The target is a hemerythrin domain-containing protein from Sphingomonas.

Target sequence: MARTDPLRHQHGLAAQIVSRIIDKIDHYSGPDDAYRISLDLSKLLGLLRTHLAQEDVHFYPAMIQSGDPQAGAAALSIAMEMGDLAERFERFAARWSSSAVIAARFDRFRYDALTIFAKLEARIRRENEELYPLADRLADALRTAA

Starting binder sequence: MKKMTLEERVVKIFTKGLKEKGDNFTEEDLLKELKKNGFDNLDEKDKKELLKMFKFMKKILEKANR

The predicted pose of the binder on its target:
């Protein structure tokens, strides 16, 4: 069981990219902005694929099996509410894969983007505030007991 | 002694059951163990939620085994 510092760092990187996209959405003025948004989305998707896969494949199962009911329950609660986020981001990315489509349907893109970013931020918040501290205490306890 | 929430107790029973029976630990086994632990007044709504938790936990662990 490792501490969550690398996962928290990846949250910070994702938040920075999301902030840049939201800023471009707020100051949107045409197809050049849609192209720049599409570049930031590609970076965000690449980061999230790795991050969410590591969490879904390794971190969440480890919390469920940890022997700590509080850590397992927190992991289960978050997964039941937000465990489909990786699939939602892939569908979002496929729908908005072309800057021309983003430009042609910008109001729908803005709504979809802000909606999925809110879901991402909610998962990050619950992980940072509820689950990661439990994971860090387990990691620290195992190191001390050895 | 802190009171365990229902979710915490479900996770504890599930992980013990998987350790002892592996994939042979069933939804019926979960409900049986909950009855033994004082959860014998579960209505149908509660049972549906518990079975949803059980299925979700199995799905999570299946990703780990791939």
């Amino acid at each position: 069981m490792a501490r969550t510092d690398p996962l928290r760092h990846q949250h910070g990187l994702a938040a920075q990219i999301v902030s840049r996209i939201i800023d471009k959405i707020d100051h949107y003025s045409g197809p050049d902005d849609a192209y720049r948004i599409s570049l930031d989305l590609s970076k965000l998707l690449g980061l999230l694929r790795t991050h969410l896969a590591q969490e879904d494949v390794h971190f969440y199962p480890a919390m469920i099996q940890s022997g700590d009911p509080q850590a397992g329950a927190a992991a289960l609660s978050i997964a039941m509410e937000m465990g489909d986020l990786a699939e939602r981001f892939e569908r979002f990315a496929a729908r908005w894969s072309s800057s021309a489509v983003i430009a042609a349907r910008f109001d729908r893109f803005r709504y979809d983007a802000l909606t999925i970013f809110a879901k991402l931020e909610a998962r990050i918040r619950r992980e940072n505030e509820e689950l990661y501290p439990l994971a860090d205490r387990l990691a620290d306890a195992l190191r001390t007991a050895a | 002694m802190k009171k365990m929430t229902l979710e915490e107790r479900v996770v504890k029973i599930f992980t013990k059951g998987l350790k002892e029976k592996g994939d042979n630990f069933t939804e019926e086994d979960l409900l049986k163990e909950l009855k033994k632990n004082g959860f014998d007044n579960l209505d149908e709504k509660d049972k549906k939620e518990l079975l949803k938790m059980f299925k979700f936990m199995k799905k999570i662990l299946e990703k780990a085994n791939r």

None of these binders has been made or assayed, so every structure and binding effect described here is a prediction.

V11T is expected to reduce affinity sharply. In the binder's first helix, V11 rests against target G72 and A73, while threonine keeps G72 and trades A73 for L76. The two side chains are similar in size, so the likely cost is a hydroxyl on a nonpolar patch that poorly repays its loss of water. The starting design remains the current lead.

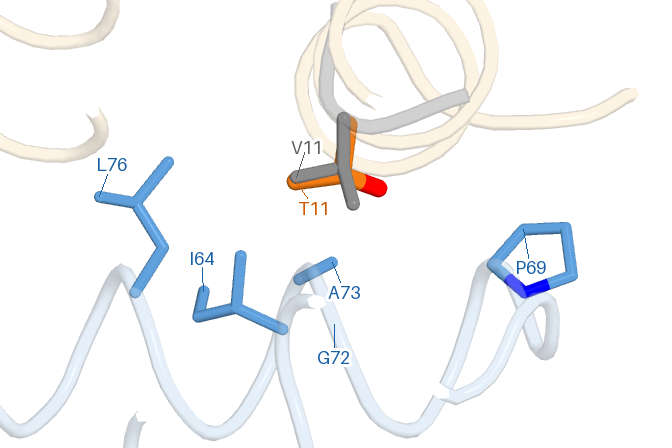
V11T near target G72, A73 and L76, with the old side chain in gray, the new one in orange and target residues in blue. Throughout, dashed lines are the polar contacts of just the one model drawn; some don't hold up in repeat predictions, and the text doesn't count them.

T15S/K52G/M53I underperforms in silico and is dropped. Binder T15 lies against target I64, whereas serine only grazes I64, Q65 and G67. In the binder's third helix, glycine gives up the contact of K52 with target M80, and isoleucine merely brushes target L76 where M53 covers both L76 and M80. Binder I60 also loses target Y60. Thinner nonpolar packing probably explains the result, though no single substitution can be blamed.

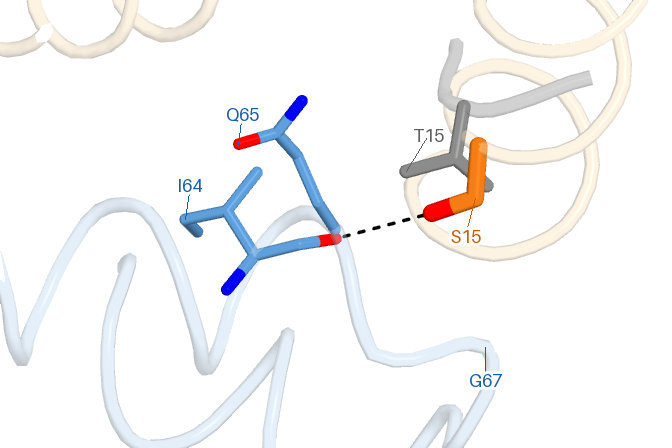
T15S, with target I64, Q65 and G67.

With F39Y, predicted binding is improved, and this mutant becomes the current lead. Position 39 sits in a binder loop, and neither ring makes lasting contact with the target. Binder I60 gains target A79, so the added hydroxyl may act indirectly through the binder's fold, but the contacts do not show how.

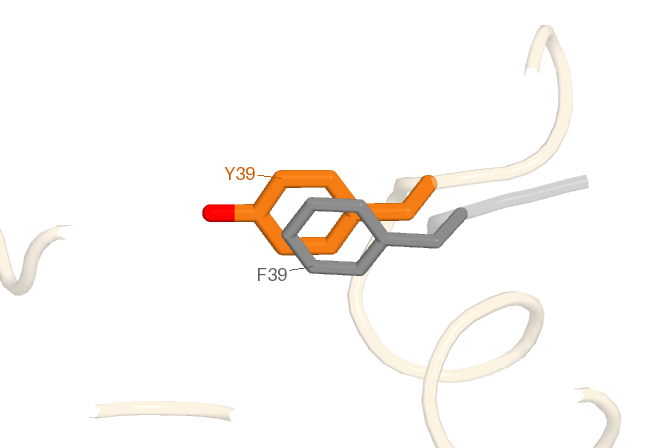
F39Y, with no target residue near enough to draw.

F56T is predicted to be beneficial and is carried forward alongside F39Y. In the third helix, binder F56 touches target A79 and M80; threonine keeps both and adds L76. Binder K63 now meets target D56 and forms a salt bridge with it, while binder V11, K12 and L61 lose target A73, P69 and I64, respectively. Removing the bulky ring may let the helix settle differently, bringing the opposite charges together.

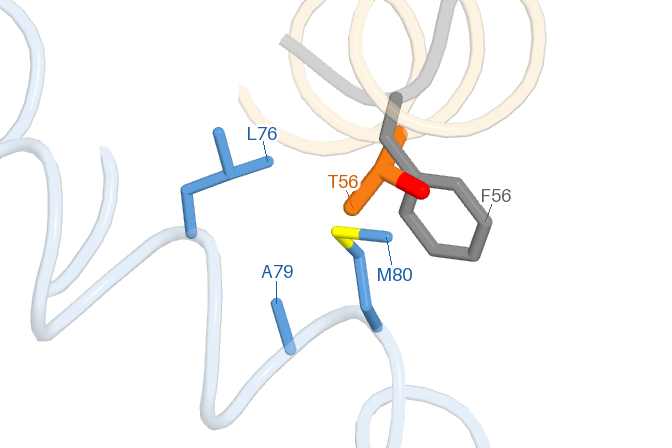
F56T, with target L76, A79 and M80.

E7Q leaves predicted binding essentially unchanged and is not kept. Both glutamate and glutamine at this first-helix position only skim target A73 and S77, suggesting that the negative charge matters little here.

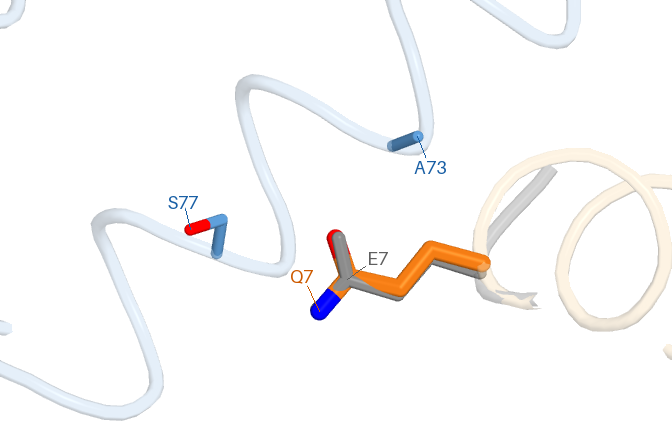
E7Q, with target A73 and S77.

L61W is expected to reduce affinity, so the current lead stands. Binder L61, in the third helix, sits against target P61 and Q65, but tryptophan retains only a glancing touch with Q65. Binder T15 also loses target I64, binder I60 loses target A79, and binder K63 loses a hydrogen bond to the backbone of target G83. Such scattered losses suggest that the large ring disturbs the seating of the binder.

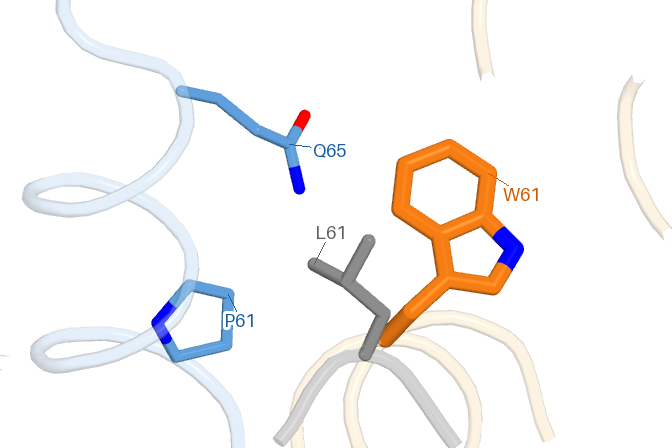
L61W, with target P61 and Q65.

E8H is predicted to be strongly deleterious and is set aside. Binder E8, in the first helix, lies along target P69 and Q70. The mutant docks differently, with histidine against target D56 and V57. Losing the glutamate's flexible shape or its charge may undermine the original pose.

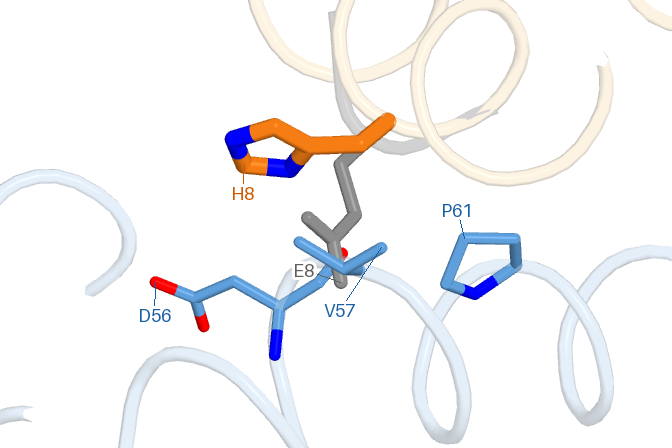
E8H, with the old binder superimposed on the new pose and target D56, V57 and P61 shown.

E7K/K12V/T15N outperforms the current lead in silico and replaces it. All three substitutions lie in the first helix. Binder K7 settles against target A73 and S77, which glutamate only skimmed, and V12 reaches target P69, with which K12 had lost steady contact. Binder N15 exchanges threonine's packing against target I64 for a hydrogen bond to that residue's backbone. Valine suits the nonpolar proline ring and an amide suits an exposed backbone, but the gain belongs to the set as a whole.

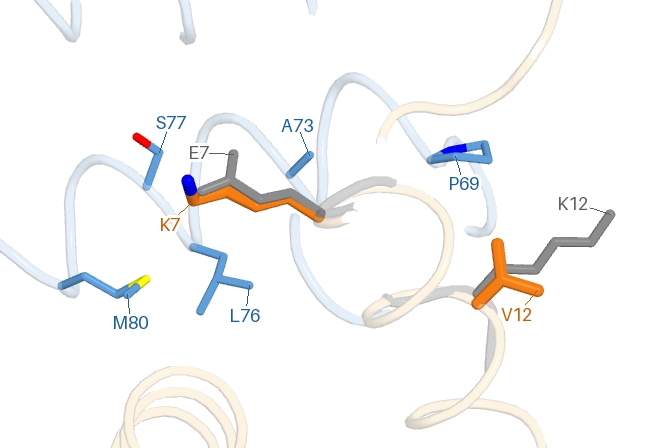
E7K and K12V, with target P69, A73, L76, S77 and M80.

Predicted binding is reduced by M53F, which is not adopted. Phenylalanine touches target L76 and M80 just as methionine does, and the only contact lost is between binder K7 and target A73. The contacts explain little, although flexible methionine may fit these side chains better than a rigid ring.

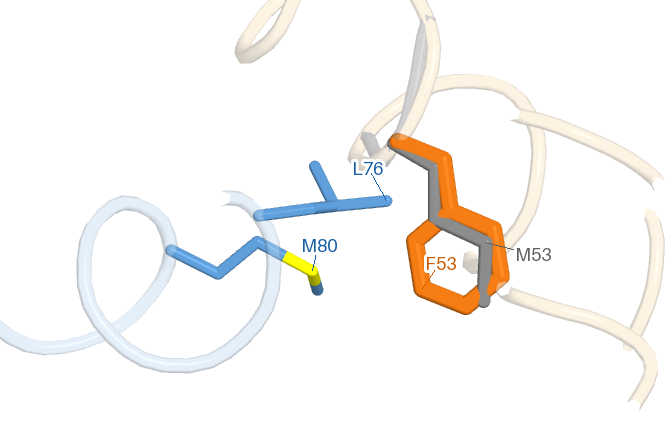
M53F, with target L76 and M80.

E8Y underperforms by a wide margin in silico and is discarded. Tyrosine meets the same target residues as binder E8 does in the current lead, namely P69, Q70 and A73, so the contacts do not account for the drop. Taken with E8H, the result suggests that a ring is a poor replacement for this glutamate, whether because of shape or charge.

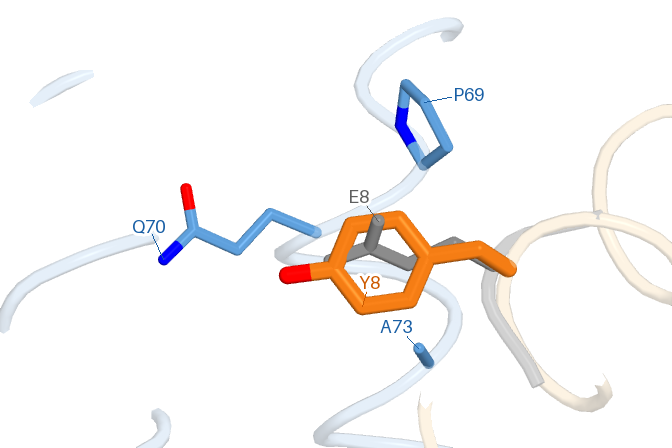
E8Y, with target P69, Q70 and A73.

K7Q/V11P/K52L is predicted to be deleterious, leaving the current lead in place. Binder Q7 brushes target A73, L76, S77 and M80 without the firmer hold of lysine on A73 and S77. Binder P11 keeps valine's contact with target G72 and adds L76, while L52 touches target M80 as lysine does. Proline lacks the backbone NH needed for helical hydrogen bonding, making it a plausible cause, but its effect is not isolated.

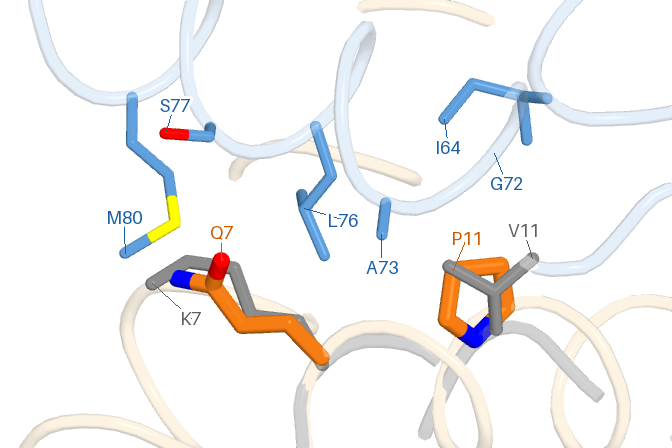
V11P and K7Q, with target I64, G72, A73, L76, S77 and M80.

L61A is predicted to be neutral and is not carried forward. Alanine gives up leucine's contacts with target P61 and Q65, while binder V11 gains target L76 and binder M57 gains target I64. These gains may offset the loss. Compared with L61W, position 61 seems to tolerate a smaller side chain more readily than a larger one.

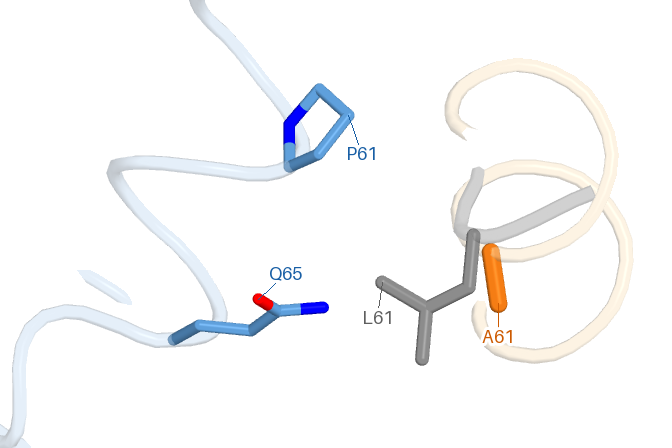
L61A, with target P61 and Q65.

For V12F/T56F/L61Y, predicted binding is greatly reduced, and the current lead is retained. Binder F12 still touches target P69, and F56 keeps target L76, A79 and M80, but Y61 loses target P61 and only grazes Q65. Although binder V11 gains target A73, binder I60 loses target Y60 and A79, and binder K63 no longer nestles against target D56. Crowding by the rings would agree with the earlier single substitutions at 56 and 61, though their shares here are unknown.

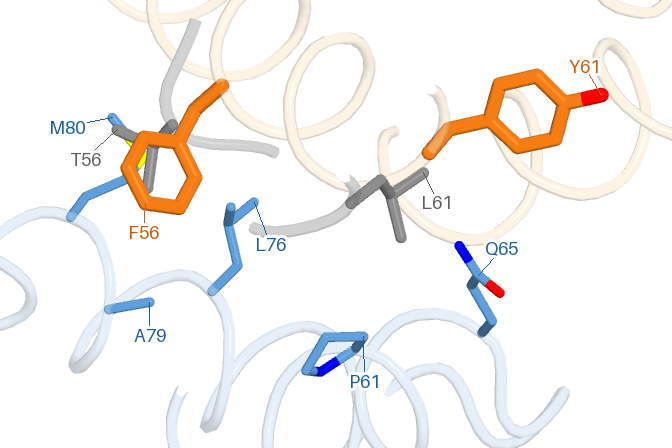
T56F and L61Y, with target P61, Q65, L76, A79 and M80.

M53D/I60E/A64V is expected to reduce affinity severely and is abandoned. The mutant cannot be placed reliably on the target, so its contacts are unknown. In the current lead, binder M53 covers target L76 and M80, binder I60 sits among target Y60, P61, I64 and A79, and binder A64 touches target P61. Burying carboxylates on this nonpolar surface would probably be costly, and valine may add crowding.

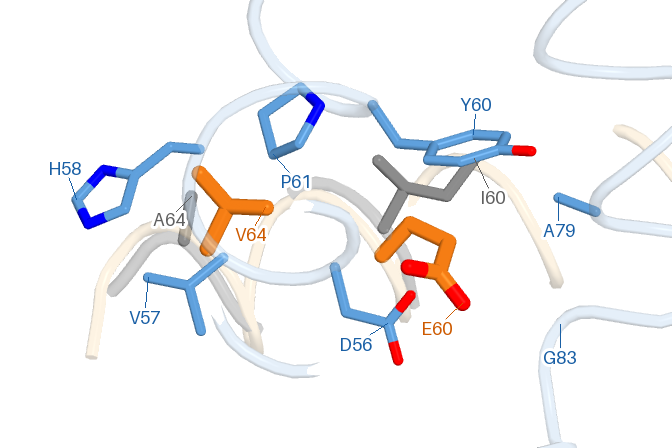
I60E and A64V, superimposed on the earlier design's pose, with target D56, V57, Y60, P61 and A79 among the residues shown.

K7M makes no appreciable difference to predicted binding, so lysine stays. Methionine keeps target A73 and S77 and adds L76. As with E7Q, removing a charge at binder position 7 has little effect, and the extra nonpolar contact brings no evident reward.

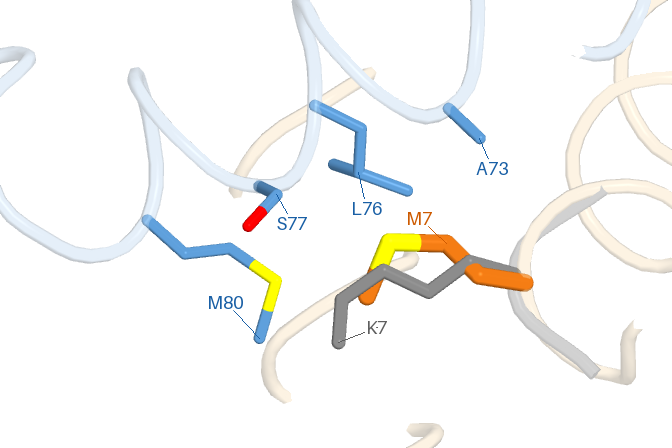
K7M, with target A73, L76, S77 and M80.

N15Y/L18F/M53A is predicted to be highly deleterious and is not kept. The binder takes a different pose, in which Y15 preserves asparagine's hydrogen bond to the target I64 backbone and spreads over target P69, G72, A73 and L76. Binder F18 loses leucine's faint touch with target Q65, and A53 gives up target L76 and hardly reaches M80. The tyrosine's added contacts may come at the expense of the original fit, already loosened at position 53.

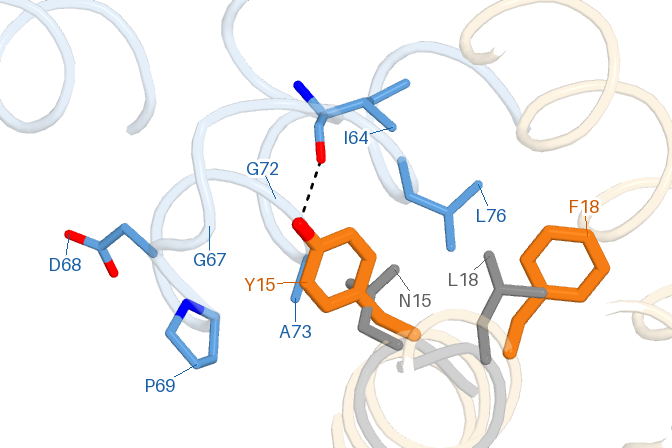
N15Y and L18F, with the old binder superimposed on the new pose and target I64, P69, G72, A73 and L76 among the residues shown.

K7V/E8Y/K63E heavily underperforms in silico, and the current lead holds. The pose changes: binder V7 lands on target P61 instead of A73 and S77, and Y8 leaves target P69, Q70 and A73 for G83 and D84, hydrogen-bonding to the G83 backbone. Binder E63 has no lasting target contact, whereas K63 forms salt bridges with target D56 and E87 and a hydrogen bond to the G83 backbone. The reversed charge would probably be repelled there, but E8Y alone is already strongly deleterious in the predictions, so the cost of K63E is unresolved.

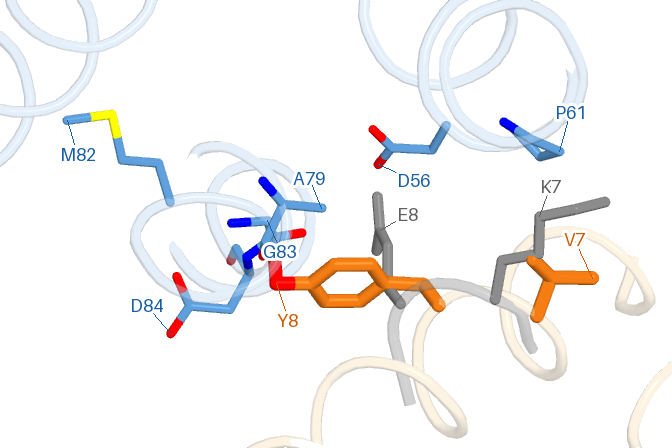
E8Y and K7V, with the old binder superimposed on the new pose and target P61, G83 and D84 among the residues shown.

The best design overall carries E7K/K12V/T15N/F39Y/F56T. It far outperforms the starting design in silico, and its interface is predicted with confidence.

Final binder sequence: MKKMTLKERVVVIFNKGLKEKGDNFTEEDLLKELKKNGYDNLDEKDKKELLKMFKTMKKILEKANR

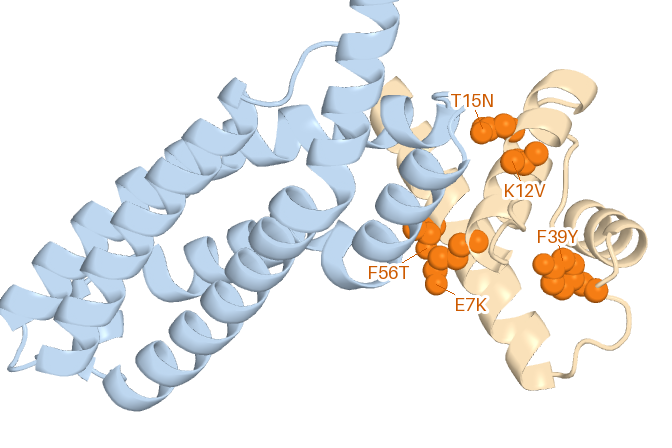
The final complex, with the target in pale blue, the binder in pale orange and side chains that differ from the start as orange spheres.

Against this target, the predictions favor a binder that covers a largely nonpolar helical surface with modestly sized side chains. In the binder's third helix, that means flexible M53 over target L76 and M80, compact T56 beside L76, A79 and M80, and hydrophobic I60 among target Y60, P61, I64 and A79. Binder M57 and K52 add packing against target L76 and M80, respectively, and A64 meets target P61. At the acidic edge, binder K63 supplies a positive partner for target D56 and E87, although its contribution is never tested alone.

In the first helix, the predictions favor keeping E8 along target P69, Q70 and A73, and nonpolar V11 against target G72. Binder K7, V12 and N15 are favored as a group, with valine on target P69 and asparagine bonded to the target I64 backbone. Away from the interface, binder Y39 is preferred for reasons that remain unclear. There is latitude at binder position 7, which accepts methionine, and at 61, which accepts alanine.

The predictions argue against rings at binder positions 8, 53, 56 and 61 and against a hydroxyl at 11. Less directly, since these substitutions come in combinations, they also discourage proline at 11, short side chains at 53 and negative charges at 53, 60 and 63.